# Shaping an antibody against a nematode SUMO

A phenylalanine sits on a strand of this target, among lysines and arginines from the neighbouring strands and helix. The protein is small ubiquitin-related modifier (SUMO) from Onchocercidae, and the binder is an antibody Fv. Nothing here has been made or tested: structures and outcomes alike are computed.

Target: MADQSQASCKTTGNNNTATGPAPASSSEYIKLRVVGQDSNEVHFRVKFGTSMGKLKKSYADRMGVDVGSLRFLFDGRRINDEDTPKTLEIEEDDIIEVSEFHVDSKAQLFL

Starting design: VH: QVKLVQSGAEVKKPGASVKVSCKASGYTFTIHDIAWVRQAPGQGLEWIGEIDPDDGKTNYAQKFQGRATMTADTSTSTVYMELSSLRSEDTAVYYCARDNLSDDDMEVWGQGTTVTVSS VL: DIQMTQSPSSLSASVGDRVTITCQASQDIFDNLNWYQQKPGKAPKLLIYYASTLVSGVPSRFSGSGSGTDYTFTISSLQPEDIATYYCQQEYSSTATFGGGTKVEIK

Predicted structure:
């Protein structure tokens, strides 16, 4: 009895799993994968309306680093704190890449 | 270790207000929403609302809209839930609970706060 | 708010029995359904989220299934420590709601 989850129309019990359209509500959960440069993954289950700043901070806290020292990318695009899975159009199991962000040594000289 | 510690039991008269606190520790307070759930004696669980401590945004169940007010104080890592115009039906144990973000997160509930409304 | 209708309200079964509890939502909730266990005097404990995903450390005799508006929680072989009240909860909308609960007792 495979299912899937959503095939041909909504069904109670059987069968087919056509998935419906992506959820519209900001309270729906989506799973996404955050992958560091060492290929370790942390999996997040967040609502479509969750601020990506929270995900970034949670990841940084897990790694013991300042969130400003990390760069988060989705499809090559830098993720801003105000982005959400909904505004980024993230789908189930999509990957967010994380790398260290190195400050320019000249910038320190101006302090 | 993540903990949610709630304020102590309250006894109130009908028409009064009650303000229950929920102090968080062991994580970055602003990352996770805090929900409030109550349970009247011998009854089921009832979701009241939630607050995002980062910006103060709240969502309330329709039944509590206009009577419940949730606030967060980031300087003390504490969420408050105030319920006004109390009635005997508001007698319950009130719980706070933290949401989860990642598979590594543990679900965390406060110990509960008994609020008794009687004349 | 989305209404959750849970049945039965109580049941009594023997150790080793299969126990089944159902929840019906007033609209599609797209698998955004949790199952909680609550023992007297304790806060609820999450067992299953996203309709069928077991929380780490929860015994495998617990399972969840369903889709759309209709969801089922199963204990494959009831144990004495499973005496509790069980609740479903939807989190699809911004205002979560619980089912009415099912009290499970041993005969």
């Amino acid at each position: 009895m495979a299912d899937q989850s959503q095939a041909s129309c909504k069904t109670t019990g059987n069968n087919n799993t056509a998935t419906g359209p992506a959820p519209a509500s900001s309270s729906e959960y989506i799973k996404l994968r955050v992958v560091g440069q060492d290929s370790n993954e942390v999996h997040f289950r967040v609502k479509f309306g969750t601020s990506m700043g929270k995900l970034k901070k949670s990841y940084a806290d897990r790694m013991g680093v300042d969130v400003g020292s990390l760069r988060f990318l989705f499809d090559g695009r830098r993720i801003n704190d105000e982005d959400t899975p909904k505004t980024l159009e993230i789908e189930e199991d999509d990957i967010i890449e994380v790398s260290e962000f190195h400050v320019d040594s000249k910038a320190q000289l101006f302090l | 270790q993540v903990k949610l510690v709630q304020s102590g039991a309250e006894v109130k008269k009908p028409g009064a207000s009650v303000k229950v606190s929920c102090k968080a520790s062991g994580y970055t307070f602003t990352i996770h929403d805090i929900a409030w759930v109550r349970q009247a004696p011998g009854q089921g669980l009832e979701w009241i609302g939630e607050i995002d401590p980062d910006d103060g945004k709240t969502n309330y169940a329709q039944k509590f809209q206009g009577r419940a007010t949730m606030t967060a104080d980031t300087s003390t890592s504490t969420v408050y839930m105030e319920l006004s115009s109390l009635r005997s039906e508001d007698t319950a144990v009130y719980y706070c609970a933290r949401d989860n973000l990642s598979d590594d997160d543990m679900e965390v509930w406060g110990q509960g706060t008994t609020v008794t409304v009687s004349s | 708010d989305i209404q959750m209708t849970q049945s039965p309200s109580s049941l009594s079964a023997s150790v080793g029995d299969r126990v089944t509890i159902t929840c019906q939502a007033s609209q599609d909730i797209f698998d955004n359904l949790n199952w909680y266990q609550q023992k007297p005097g304790k806060a609820p404990k999450l067992l299953i989220y996203y309709a069928s995903t077991l929380v780490s450390g929860v015994p495998s005799r617990f399972s969840g299934s369903g889709s759309g508006t209709d969801y089922t929680f199963t204990i494959s072989s009831l144990q004495p420590e499973d005496i509790a009240t069980y609740y479903c909860q939807q989190e699809y909308s911004s205002t979560a709601t619980f089912g009415g609960g099912t009290k499970v007792e041993i005969k």

Binder residues are marked VH or VL and numbered sequentially along each chain; unmarked residues are the target's. Initially, the VH CDR3 loop lies along H43, F44 and R45, with acidic VH residues facing K47, K54 and R62.

## VH D to V at position 52

VH D52, in CDR2, forms a salt bridge with K54. Should this substitution be avoided?

Result: Yes, predicted binding drops. No reliable pose emerges, plausibly because valine cannot pair with the lysine's charge.

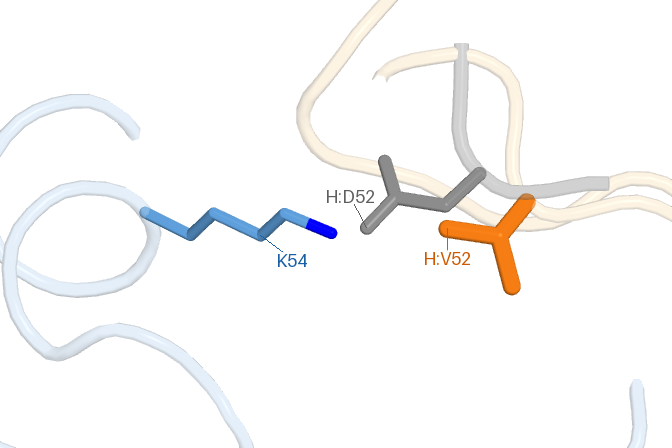
VH D52V beside K54, with the old side chain gray, the new one orange and target residues blue. The close-ups each come from a single predicted structure, whose polar contacts are dashed; only those that persist from model to model count as bonds in the text.

## VH I to A at position 31, E to G at 50, S to D at 102

VH I31 rests against K57 and S58, VH E50 pairs with K47, and VH S102 touches F44. True or false: this mutant would outperform the running best.

Result: False, it is predicted to underperform. Its placement is uncertain, and the blame cannot be divided among the substitutions.

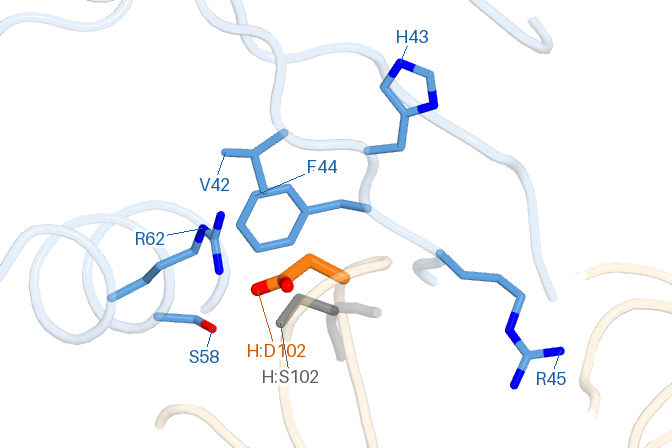
VH S102D near F44 and R62.

## VH D to L at position 52; VL N to E at 32, Y to F at 49

VH D52 pairs with K54, VL N32 grazes Y29, and the framework's VL Y49 lies against R45. Does this mutant retain, exceed or fall short of the running best's binding?

Result: It falls short in the prediction. The pose shifts, VL E32 hydrogen-bonds to the Y29 backbone, and VL F49 stays on R45. VH L52 hardly reaches K54, so the lost salt bridge is again a suspect.

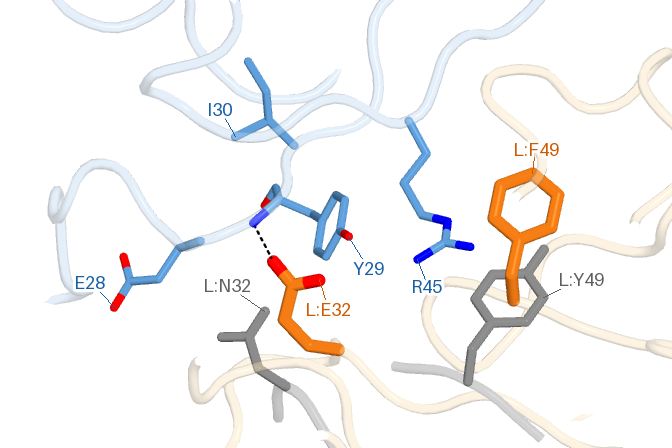
VL N32E and Y49F near Y29 and R45.

## VH T to A at position 58, S to T at 102; VL N to H at 32

VH T58 has no lasting contact, VH S102 touches F44, and VL N32 grazes Y29. Does this set improve affinity?

Result: Yes, predicted affinity is better, and this becomes the running best. In a shifted pose, VH T102 covers V42 and F44 and hydrogen-bonds to R62. VL H32 lies across Y29, I30 and K31 and hydrogen-bonds to E92. Both larger side chains combine packing with polar bonding and may contribute; VH A58 stays out of contact.

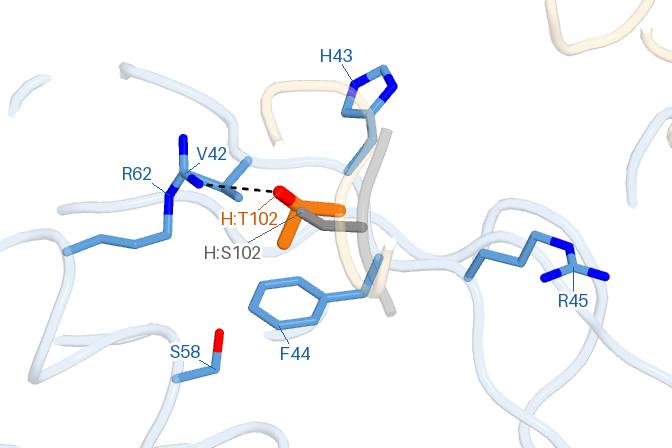
VH S102T beside V42, F44 and R62.

## VL E to Q at position 91

VL E91, in CDR3, meets R45 through packing, a backbone hydrogen bond and a salt bridge. How does the substitution alter the interaction?

Result: The modelled interaction is enhanced, and the substitution is kept. Glutamine preserves everything but the salt bridge, while VL H32 gains R45 and VL S94 bonds backbone to backbone with S27. Shape and hydrogen bonding apparently matter more here than negative charge.

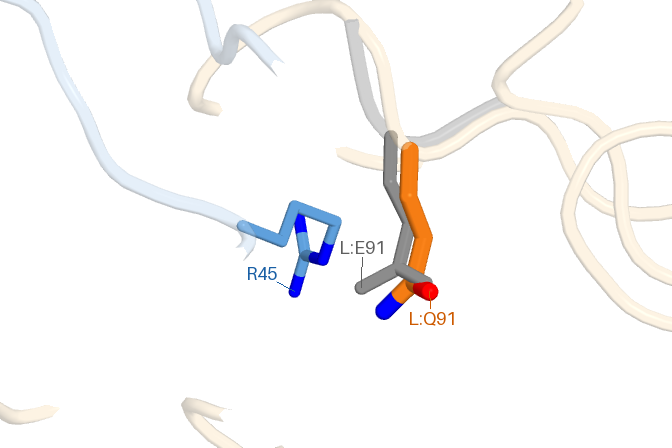
VL E91Q against R45.

## VH D to N at position 54, T to E at 102; VL Y to K at 50

VH D54 brushes K54, VH T102 engages V42, F44 and R62, and VL Y50 touches K31 and bonds to E92. Should these substitutions be avoided?

Result: Yes, predicted binding drops sharply. VH N54 and VL K50 make no stable contact, and VH E102 bonds to S58 instead of R62. The pose moves, and VH D104 and VH D105 lose their bridges to R62. New bridges elsewhere apparently cannot compensate.

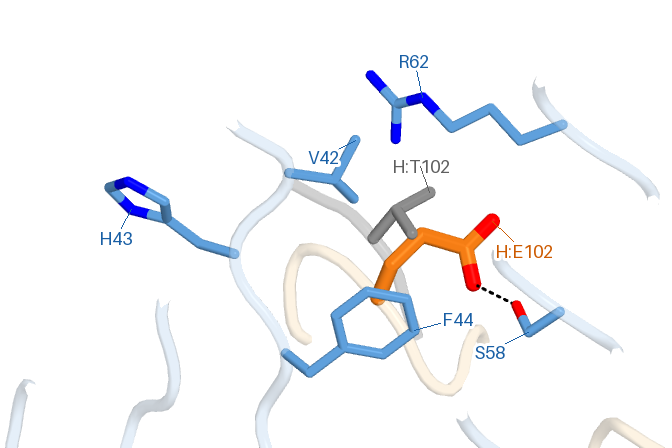
VH T102E near F44, S58 and R62.

## VH M to E at position 106; VL H to N at 32, Q to R at 91

VH M106 has no steady partner, VL H32 touches Y29, I30, R45 and E92, and VL Q91 holds R45. True or false: this mutant would bind better.

Result: False, the prediction is roughly a tie, and the running best stays. VL N32 loses most contact and VH E106 finds none, but VL R91 packs and hydrogen-bonds with Y29, perhaps offsetting the loss.

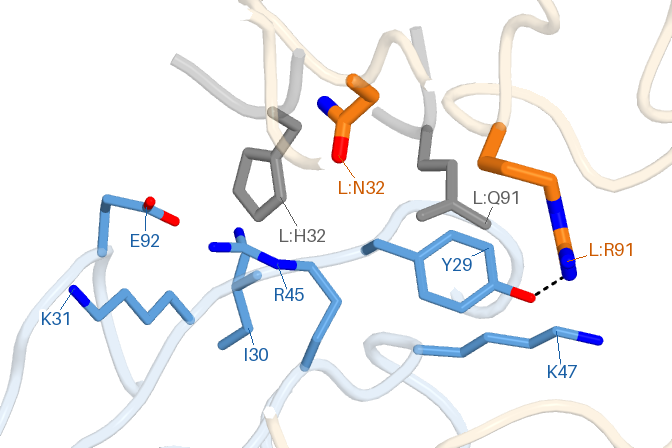
VL H32N and Q91R near Y29 and R45.

## VH D to N at position 52, D to H at 103, D to Y at 105

VH D52 pairs with K54, VH D103 bonds backbone to backbone with H43, and VH D105 pairs with R62. Is binding retained, exceeded or reduced?

Result: Predicted binding falls far short, with no dependable pose. Stripping so much negative charge from opposite a basic surface is a likely cause.

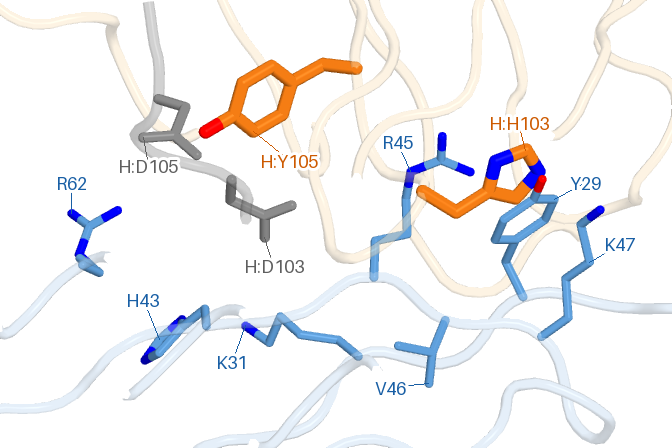
VH D103H and D105Y laid onto the earlier pose, with H43 and R62.

## VL F to A at position 30

VL F30, in CDR1, only skims E92. Does alanine give better affinity?

Result: No, predicted affinity is about equal, and phenylalanine stays. Alanine also skims E92, suggesting that the ring adds little.

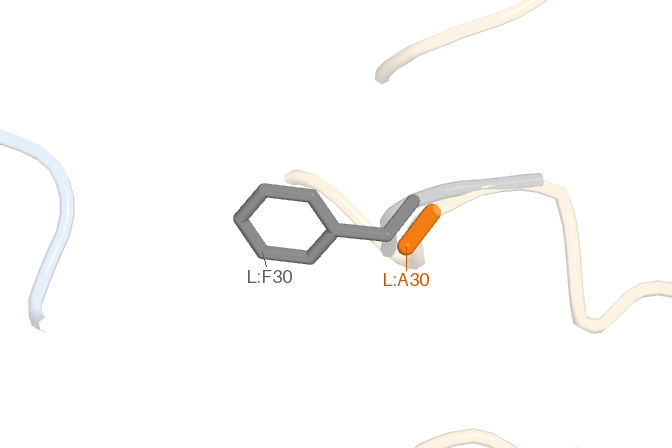
VL F30A, with no target residue close enough to draw.

## VH N to R at position 100, L to M at 101; VL H to N at 32, Q to R at 91

VH N100 brushes R45, while VH L101 sits on F44 and bonds to the R45 backbone. VL H32 spans Y29, I30, R45 and E92, and VL Q91 holds R45. What happens to the interaction?

Result: It is greatly diminished in the model. VH M101 reaches further, to V46, K54 and L55, but neither new arginine engages well. The pose shifts, breaking the bridges from VH D33 to K54 and VH D99 to R45. Added positive charge near R45 may be responsible.

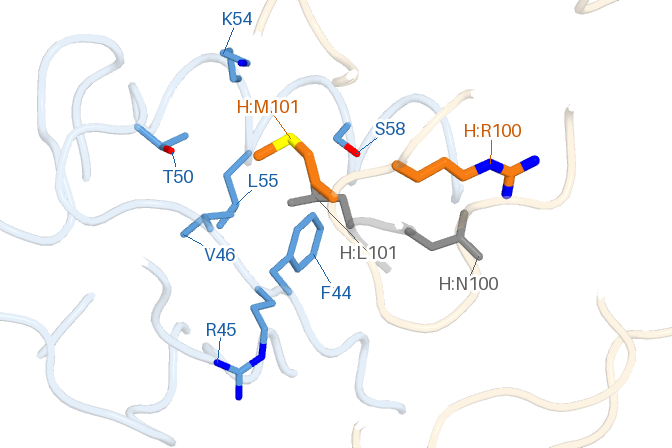
VH L101M and N100R near F44, R45 and K54.

## VH I to D at position 31, D to E at 54, D to L at 104

VH I31 touches S58 and D61, VH D54 brushes K54, and VH D104 pairs with R62. Should this combination be avoided?

Result: No, it boosts predicted binding and is carried forward. As the pose shifts, VH E54 takes over the K54 salt bridge from VH D33 and VH D52. VH D31 makes a backbone hydrogen bond with K54, despite sitting near the like-charged D61, and VH L104 settles on V42 and R62. Glutamate's reach and leucine's nonpolar surface could both help.

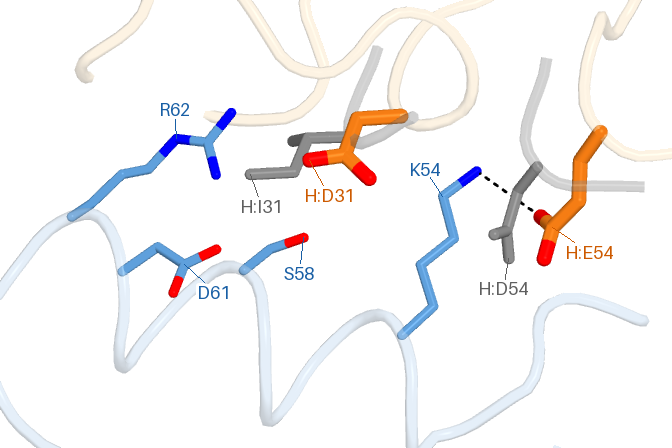
VH I31D and D54E near K54 and D61.

## VH D to L at position 99

VH D99, in CDR3, now only grazes R45. True or false: leucine would bind better.

Result: False, it is expected to underperform. Leucine finds no stable partner and the binder adopts a different pose. So faint an original contact does not readily explain this.

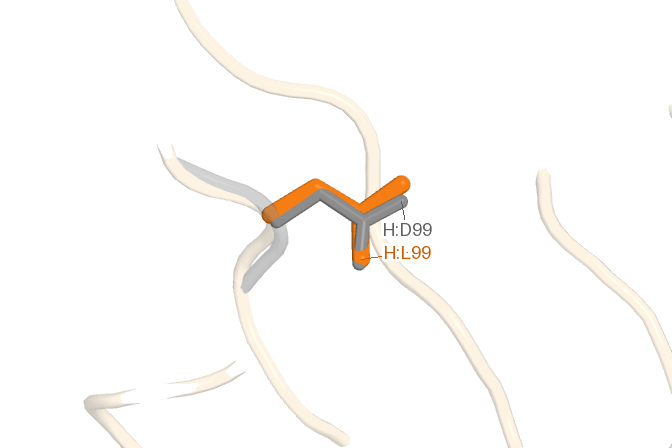
VH D99L, with the old binder laid onto the new pose and no target residue close enough to draw.

## VH N to K at position 100, L to F at 101, M to E at 106; VL F to K at 30

VH N100 brushes R45, VH L101 holds F44 and the R45 backbone, VH M106 has no steady partner, and VL F30 skims E92. Does this mutant match, exceed or trail the running best?

Result: It exceeds it in predicted binding and replaces it. VH F101 keeps the backbone bond and spreads over F44, V46, K54 and S58. VL K30 meets E92, and VH D99 regains its R45 bridge, while VH K100 and VH E106 make no lasting contact. The ring may fill the space between strand and helix better, though its effect is not isolated.

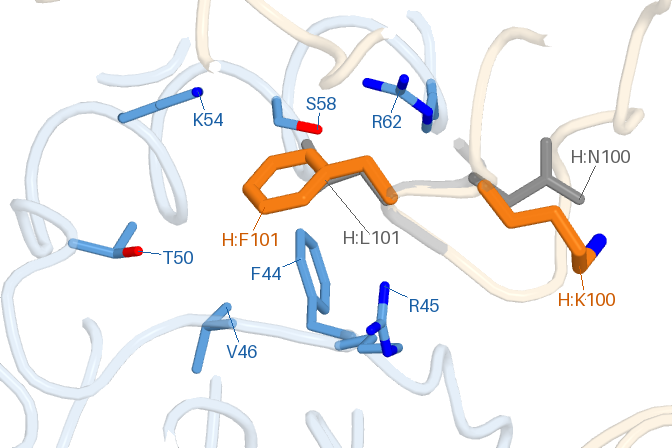
VH L101F and N100K near F44, V46, K54 and S58.

## VH D to F at position 99; VL Y to T at 50, S to A at 93

VH D99 pairs with R45, VL Y50 engages K31 and E92, and VL S93 grazes Y29. Does affinity improve?

Result: No, predicted affinity is poorer. VH F99 loses R45, the short VL T50 scarcely reaches K31, and VL A93 still grazes Y29. The missing salt bridge and E92 hydrogen bond probably both count.

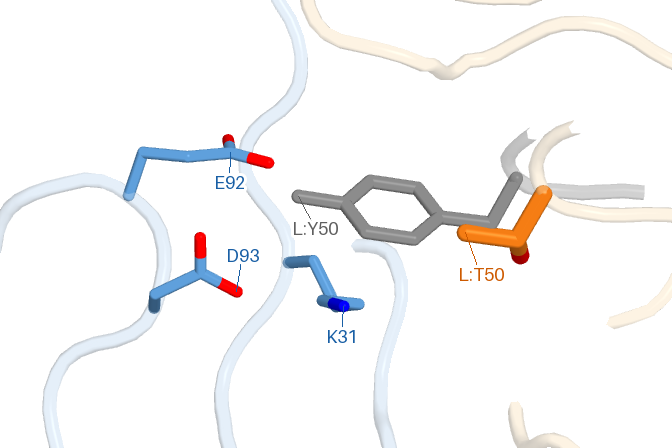
VL Y50T near K31 and E92.

## VH D to I at position 33, K to D at 100; VL H to L at 32

VH D33 bonds to Y29 and pairs with K47, VH K100 has no steady partner, and VL H32 touches Y29 and I30 and bonds to E92. How does the interaction change?

Result: The computed interaction is much diminished. VH I33 barely meets its neighbours, and VH D100 stays unengaged. VL L32 packs against Y29 and R45, but both it and VL Y50 lack the E92 bond. These polar losses seem to outweigh new salt bridges elsewhere.

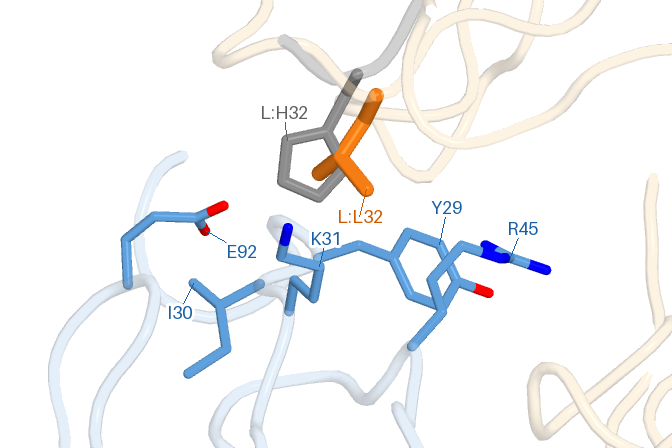
VL H32L near Y29, R45 and E92.

## VH D to K at position 33, D to L at 99, F to Y at 101

VH D33 holds Y29 and K47, VH D99 pairs with R45, and VH F101 nestles between F44 and the helix. Should these substitutions be avoided?

Result: Yes, predicted binding drops steeply. VH K33 still bonds to Y29 but puts positive charge beside K47, and VH L99 loses R45. VH Y101 keeps only the backbone bond, perhaps because its hydroxyl fits poorly. Any of these could hurt.

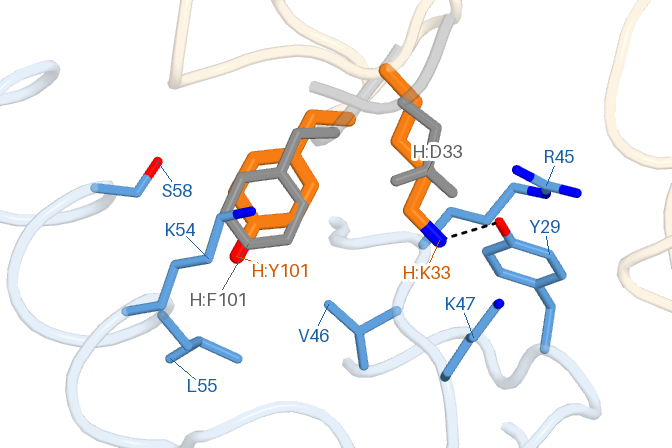
VH F101Y and D33K near R45, K47 and K54.

## VH E to V at position 50; VL H to Y at 32, Y to L at 50

VH E50 bonds to Y29, VL H32 engages Y29, I30 and E92, and VL Y50 engages K31 and E92. True or false: this mutant would outperform the running best.

Result: False, it is predicted to underperform. VL Y32 bonds to E92 and the K31 backbone, but VH V50 loses Y29 and VL L50 hardly touches K31. Neither aliphatic side chain can hydrogen-bond, a likely cost.

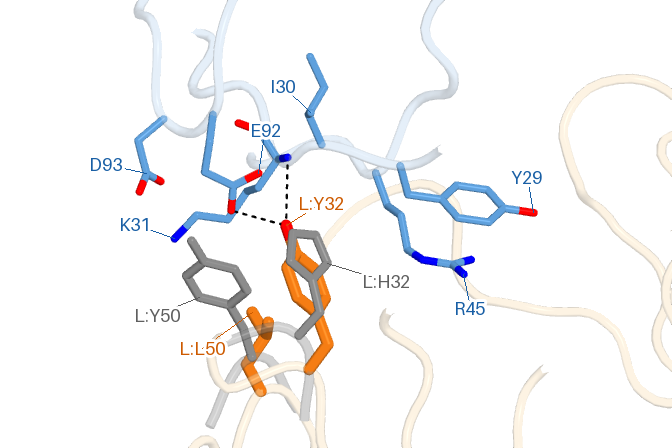
VL H32Y and Y50L near Y29, K31 and E92.

## What this target wants

The overall best is the mutant that introduces VH F101. It has a confidently modelled interface and far better predicted binding than the start.

Final design: VH: QVKLVQSGAEVKKPGASVKVSCKASGYTFTDHDIAWVRQAPGQGLEWIGEIDPEDGKANYAQKFQGRATMTADTSTSTVYMELSSLRSEDTAVYYCARDKFTDLDEEVWGQGTTVTVSS VL: DIQMTQSPSSLSASVGDRVTITCQASQDIKDHLNWYQQKPGKAPKLLIYYASTLVSGVPSRFSGSGSGTDYTFTISSLQPEDIATYYCQQQYSSTATFGGGTKVEIK

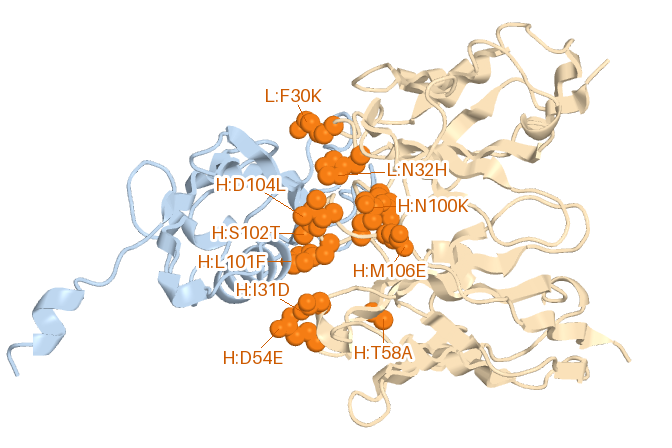
The final complex, target pale blue and binder pale orange, with side chains that differ from the start as orange spheres.

The predictions favor a VH CDR3 that bonds backbone to backbone with H43 and R45, through VH 103 and VH 101. Phenylalanine at VH 101, threonine at VH 102 and leucine at VH 104 cover the V42 and F44 patch and the adjoining helix.

Around that core they favor acids facing bases: VH D33 and VH D52 at K47, VH E54 at K54, VH D99 at R45 and VH D105 at R62. Hydrogen-bonding side chains complete the interface, with VH E50 at Y29, VL H32 and VL Y50 at E92, and neutral VL Q91 against R45.

They disfavor hydrophobic replacements for the acids at VH 33, 50, 52 and 99, positive charge beside K47, and loss of tyrosine at VL 50. Most of these lessons come from combined substitutions, so they are firmer as a pattern than at any single position.